# Mutational analysis of a minibinder against a cupin domain-containing protein

The target is a cupin domain-containing protein from Synergistota.

Target sequence: MEQGIVVKNTAELEHSTVGDLCSLAEVLHPKNEKLPFCGFSLSHAEILPHGCTIPHRMMKSSEVYWVIEGSGTLFINGTPVALKKGIAVMVPPSAEQYAVNDSDKILEFLCIVSPPWDKSDEEII

Starting minibinder sequence: SEKRERLRYAKKMALLIIEAMEENGVKFNAKKLEEVLSNYMRVIGLSESEIKKILEKAKKSKSYSEFRSEVKKALEAL

Backbone model:
């Protein structure tokens, strides 16, 4: 593959589960893919029926949730935002966030984090 | 039943949230735990009266252990 061209198929990615209620795979990260020009990272997430993510904040990065399938609620500093297919939500830096799946189906979404996700930037709360 | 299933999910997720915060070294904060858990329970369909019953004693807790115990006890009583 030419340098700077990266192709990923989420169906082929290995996802890590969190608490048996959600899963996450890092799809693109510039440090892993030799993409110095890329100002974001991309992950694919699924929340099992009636599950939720653990509350957290990114201290410097913003995060976009872009819903592929399913429904739920994203809480941003306690404010509920409805999620459904096609909805994109921008979460500003330092805002507390967590998503809840209110249905019997998987809630599937992409997360775009800019600047790229970094473990030292994440605070579990 | 749907009510029993909702309560089972609420118990499982409540315990996971408490466990995750404790294991990550988050300083115990009963008000924060109450807020997060009540938001979760409301979204999955528990009534305000059910949420109040589950959290009314737990929100007075002084530790993760006490909070977890009161939530578990309250859920088992429903």
């Amino acid at each position: 593959m030419e340098q700077g061209i990266v192709v990923k198929n989420t169906a082929e990615l290995e996802h890590s589960t969190v608490g048996d209620l959600c899963s996450l795979a890092e799809v693109l990260h510039p440090k892993n893919e030799k993409l110095p020009f890329c100002g974001f990272s991309l992950s694919h997430a699924e929340i099992l029926p009636h599950g939720c993510t653990i509350p957290h904040r990114m201290m410097k990065s913003s995060e976009v949730y872009w819903v592929i399938e399913g429904s739920g609620t994203l809480f941003i500093n306690g404010t509920p935002v409805a999620l459904k297919k096609g909805i994109a939500v921008m979460v500003p830096p330092s805002a507390e966030q967590y998503a809840v799946n209110d249905s019997d189906k998987i809630l599937e979404f992409l997360c775009i984090v800019s600047p790229p996700w970094d473990k030292s930037d994440e605070e579990i709360i | 039943s749907e009510k029993r299933e909702r309560l089972r999910y609420a118990k499982k997720m409540a315990l996971l949230i408490i466990e995750a915060m404790e294991e990550n070294g988050v300083k115990f904060n009963a008000k924060k735990l109450e807020e997060v858990l009540s938001n979760y329970m409301r979204v999955i369909g528990l009534s305000e009266s059910e949420i109040k019953k589950i959290l009314e004693k737990a929100k007075k807790s002084k530790s993760y252990s006490e909070f977890r115990s009161e939530v578990k006890k309250a859920l088992e009583a429903l």

All structures and binding outcomes described here come from prediction, and none has been measured.

Round 1. Introduced into the starting design, M13->I produces a large loss in predicted binding. Binder M13, in helix 1, only grazes target L21 and C52, yet the mutant cannot be placed reliably on the target. A β-branched side chain may fit less well than flexible methionine, but such light contacts do not explain the size of the loss. The starting design remains the current lead.

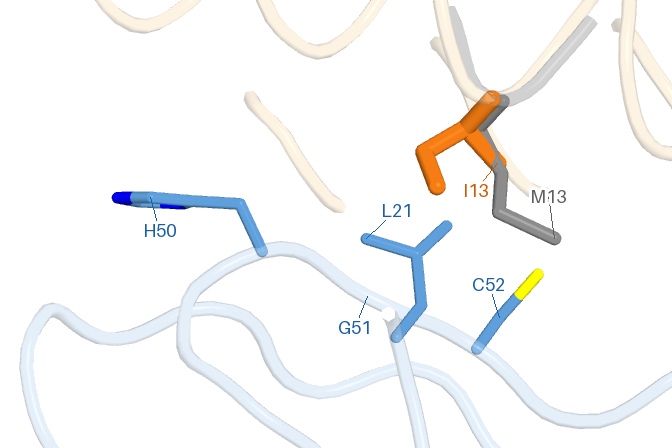
M13->I overlaid on the starting pose near target L21, H50, G51 and C52, with the old side chain in gray, the new one in orange and target residues in blue. Here and below, any dashes link polar atoms that lie close in one sampled model; only those that persist from model to model count as bonds in the text.

Round 2. The binder is altered by V36->R, and its predicted grip on the target is greatly loosened. In helix 2, V36 rests against target P55 and Y98, whereas the arginine variant has no dependable binding mode. A long, charged side chain probably suits these ring surfaces poorly. The mutation is discarded.

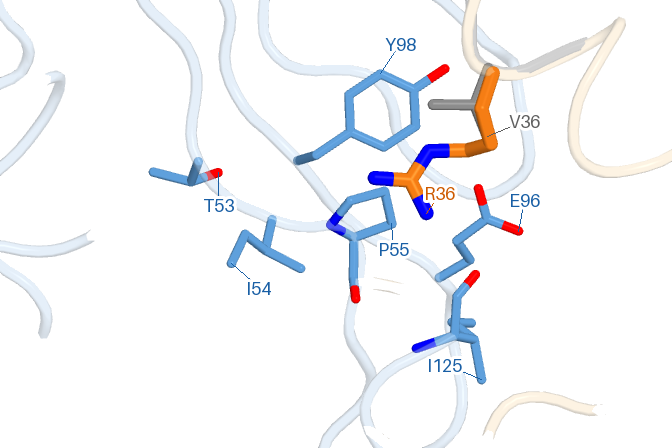
V36->R overlaid on the starting pose, with target residues including I54, P55, E96 and Y98.

Round 3. The consequence of V26->L is essentially preserved binding in the prediction. At this binder loop position, both valine and leucine lie against target I124 and I125, suggesting room for either aliphatic shape. A salt bridge appears between binder K12 and target D20 without a net benefit, and V26 is retained.

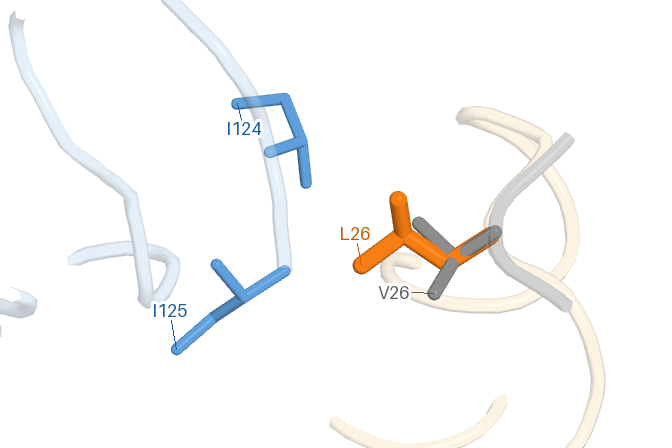
V26->L beside target I124 and I125.

Round 4. For N39->Y, the predicted effect is strongly unfavorable for binding. N39, in helix 2, contacts target F75 and hydrogen-bonds to target Y98, while the mutant's placement is uncertain. The much larger tyrosine probably cannot reproduce that bond in the same space. The current lead is unchanged.

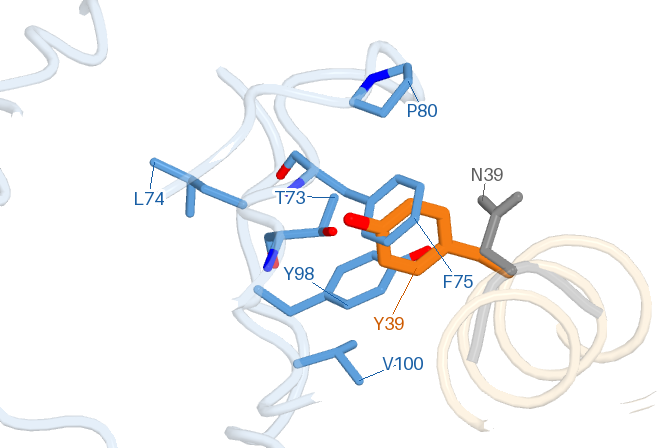
N39->Y superimposed on the starting pose, with target residues including T73, F75, Y98 and V100.

Round 5. Introduced into the current lead, V36->E produces a large loss in computed binding. The packing of valine against target P55 and Y98 gives way to a poorly defined complex. Since both charge signs fare badly, the likely problem is the loss of a compact nonpolar group from this patch. Valine stays.

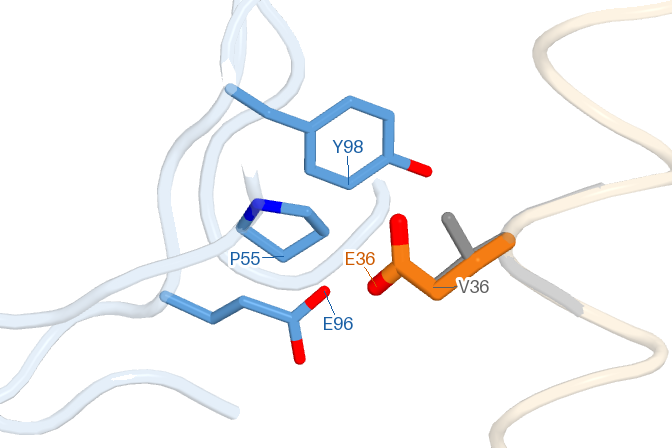
V36->E overlaid on the starting pose near target P55, E96 and Y98.

Round 6. The binder is altered by L16->T, and its modelled grip is kept about as it was. Like leucine, the smaller and more polar threonine reaches target L21 from helix 1, so a large hydrophobic group appears unnecessary here. Binder K12 also gains packing and a salt bridge with target D20. The mutation is not carried forward.

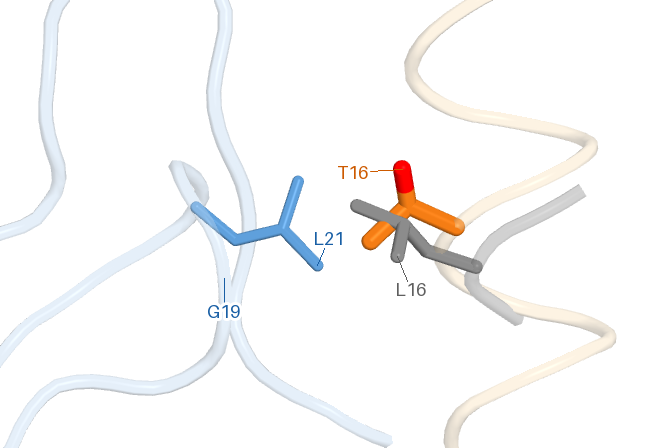
L16->T beside target G19 and L21.

Round 7. The consequence of I44->T is weakened predicted binding. I44, in helix 2, makes only glancing contact with target H50, V100 and N101, and with threonine the binder's position becomes doubtful. Reduced nonpolar surface or lower helix propensity could contribute, though the contacts leave the cause open. I44 is retained.

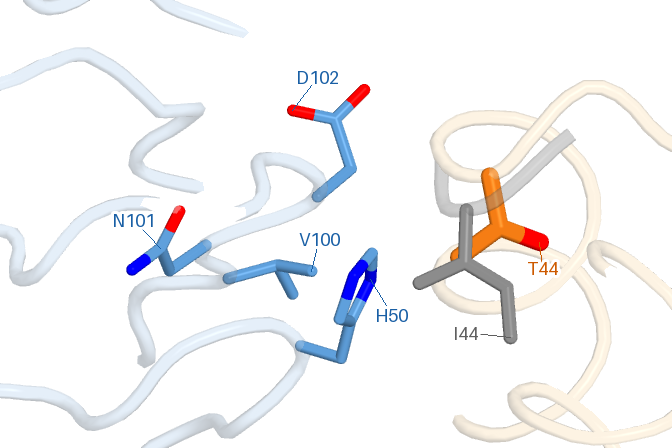
I44->T near target H50, V100, N101 and D102.

Round 8. For N39->I, the computed effect is strongly unfavorable for binding. Asparagine engages target F75 and Y98, but no convincing complex emerges with isoleucine, whose side chain cannot form a hydrogen bond. Together with round 4, this suggests that the site needs a small polar group despite its aromatic surroundings. The mutation is dropped.

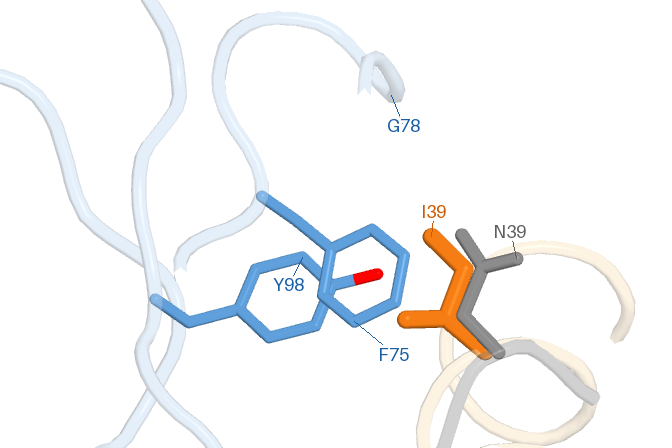
N39->I superimposed on the starting pose near target F75, G78 and Y98.

Round 9. Introduced into the current lead, Y40->F produces a large loss in predicted binding. From helix 2, Y40 hydrogen-bonds to the backbone of target H50 and lies against target C52 and V100. Phenylalanine lacks only the hydroxyl, yet the mutant has no well-defined position on the target. This points to the hydrogen bond as an important anchor, and Y40 is kept.

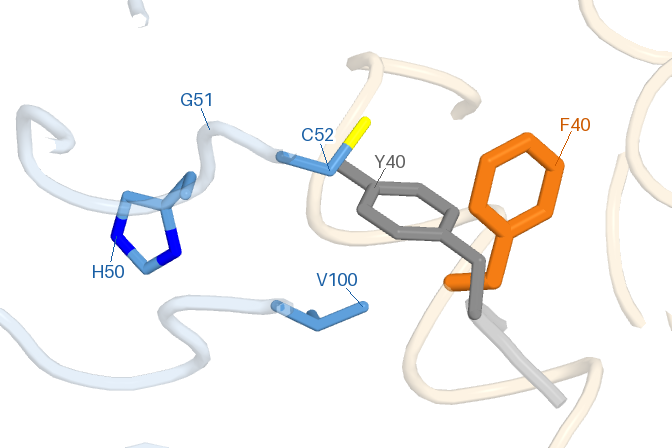
Y40->F beside target H50, G51, C52 and V100.

Round 10. The binder is altered by V36->I, and its predicted grip is greatly tightened. Isoleucine meets the same target residues as valine, P55 and Y98, and its extra methylene plausibly fills the space against their rings more completely without introducing charge. Elsewhere, binder K12 and I44 gain packing against target D20 and H50, respectively, while binder L16 and I17 lose theirs against target L21 and C52. This rearrangement may also contribute. The V36->I variant becomes the current lead.

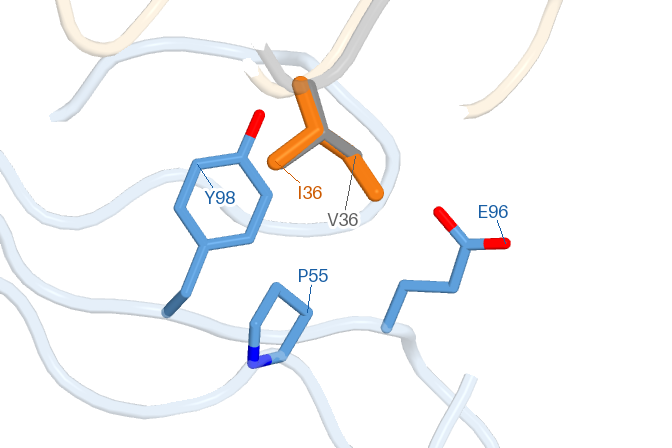
V36->I beside target P55, E96 and Y98.

Round 11. The consequence of I36->K is sharply weakened binding in the model. Isoleucine sits against target P55 and Y98, whereas the lysine variant cannot be positioned with any certainty. As with arginine and glutamate, a flexible, charged side chain seems incompatible with this patch. I36 stays.

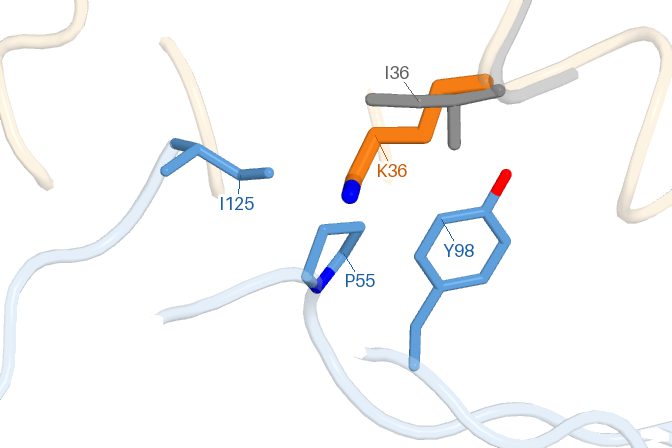
I36->K overlaid on the current lead's pose near target P55, Y98 and I125.

Round 12. For S61->A, the predicted effect is roughly neutral for binding. Neither residue at this binder loop position contacts the target consistently, which probably accounts for the tolerance. Packing between binder K12 and target D20 is lost at no evident cost. The mutation is not adopted.

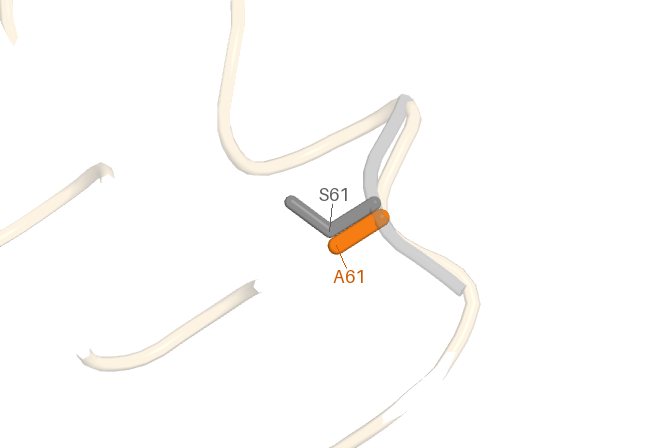
S61->A, with no target residue near enough to be shown.

Round 13. Introduced into the current lead, E2->K produces essentially no net change in computed binding. Position 2, at the start of helix 1, has no persistent contact with the target before or after the charge reversal. Binder M13 loses its packing against target L21, apparently with little consequence. The current lead is unchanged.

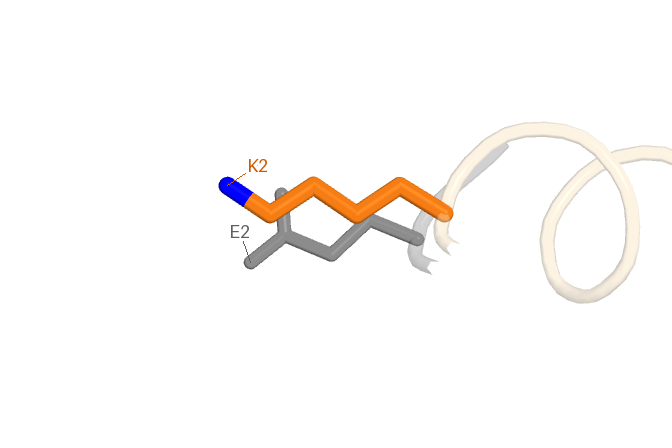
E2->K, with no target residue within drawing range.

Round 14. The binder is altered by N24->I, and its modelled grip is greatly loosened. N24, in helix 1, lies against target I124, but the mutant yields no trustworthy complex even though it offers that residue a nonpolar partner. The contacts do not explain this, although β-branching may be poorly tolerated near the end of the helix. N24 is retained.

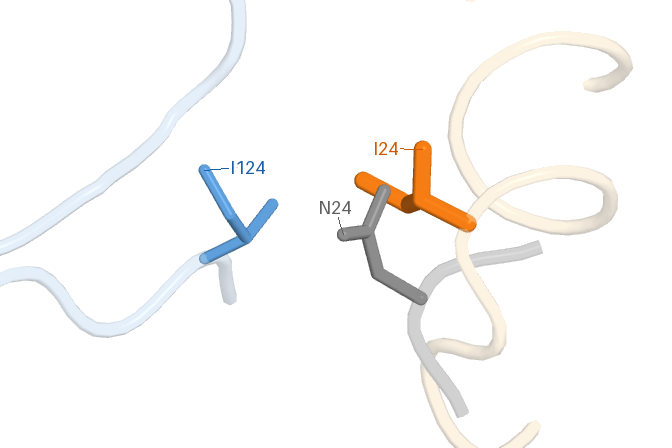
N24->I beside target I124.

Round 15. The consequence of M21->K is greatly strengthened predicted binding. M21, in helix 1, leans on target I125, and lysine preserves that packing while adding a hydrogen bond to the same residue's backbone. Its aliphatic stem probably stands in for methionine while its amine supplies a donor that the methionine side chain lacks. Binder K12 also shifts its packing from target D20 to target L21, and binder V26 no longer presses against target I125. The mutation is kept, making M21->K/V36->I the current lead.

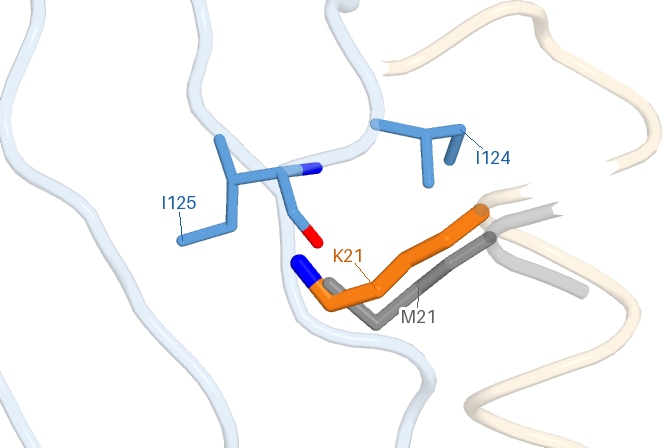
M21->K beside target I124 and I125.

Round 16. For Y40->L, the computed effect is strongly unfavorable for binding. Tyrosine bonds to the backbone of target H50 and covers target C52 and V100, while the leucine variant has no reliable orientation. Leucine lacks both ring and hydroxyl, and the result supports the inference from round 9 that hydrophobicity alone is insufficient. The mutation is discarded.

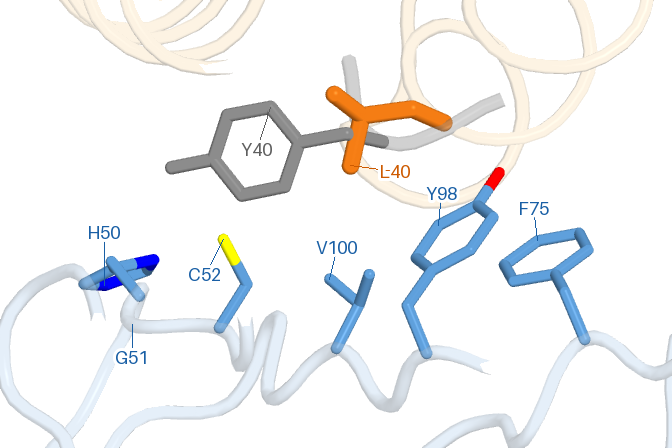
Y40->L among target residues including H50, C52, Y98 and V100.

Round 17. Introduced into the current lead, Y40->K produces a large loss in predicted binding. No credible arrangement replaces the tyrosine's contacts with target H50, C52 and V100. Lysine can donate hydrogen bonds, but its flexible, charged side chain presumably cannot mimic a hydroxyl held on a rigid ring. Y40 stays.

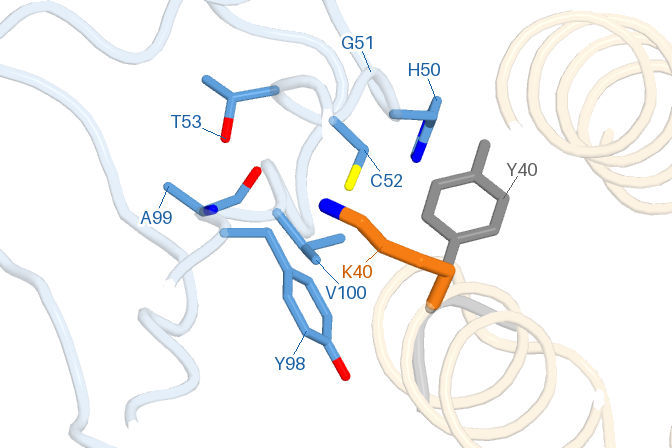
Y40->K overlaid on the current lead's pose, with target residues including H50, G51, C52 and V100.

The best design overall is M21->K/V36->I. It is predicted to bind far better than the starting design, and its interface is modelled with confidence.

Final sequence: SEKRERLRYAKKMALLIIEAKEENGVKFNAKKLEEILSNYMRVIGLSESEIKKILEKAKKSKSYSEFRSEVKKALEAL

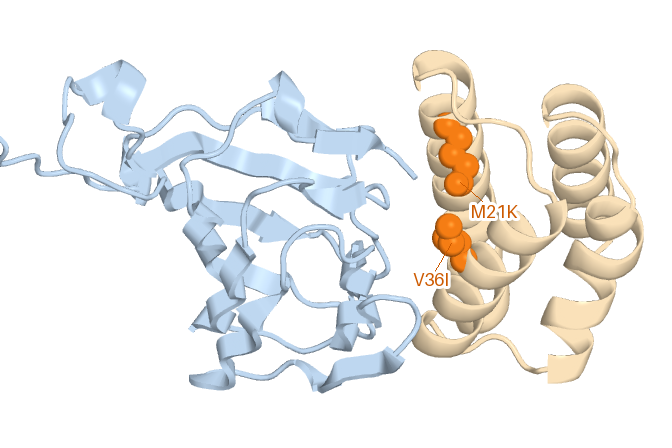
The whole final complex, with the target in pale blue, the binder in pale orange and the side chains introduced by M21->K/V36->I as orange spheres.

The predictions favor a binder that lays helix 2 across target strand residues T73, F75, Y98 and V100 and the neighboring loops. Binder position 36 needs an aliphatic side chain against target P55 and Y98, with isoleucine preferred to valine. Position 39 favors asparagine, hydrogen-bonded to target Y98, and position 40 favors tyrosine, which combines packing against target C52 and V100 with a bond to the backbone of target H50. Isoleucine is preferred to threonine at position 44, also beside target H50. Binder V43 adds packing and binder K32 forms a salt bridge with target E96, though neither is tested by mutation.

On helix 1, the predictions favor lysine at position 21 to engage target I125 and its backbone, asparagine at 24 against target I124, and methionine at 13, which in the final design rests on target L21, G51 and C52. Binder positions 2, 16, 26 and 61 tolerate the substitution tried at each, without predicted gain. The changes to avoid, according to the predictions, are charge at 36, tyrosine or isoleucine at 39, isoleucine at 13 or 24, threonine at 44, and loss of the phenolic side chain at 40, even of its hydroxyl alone.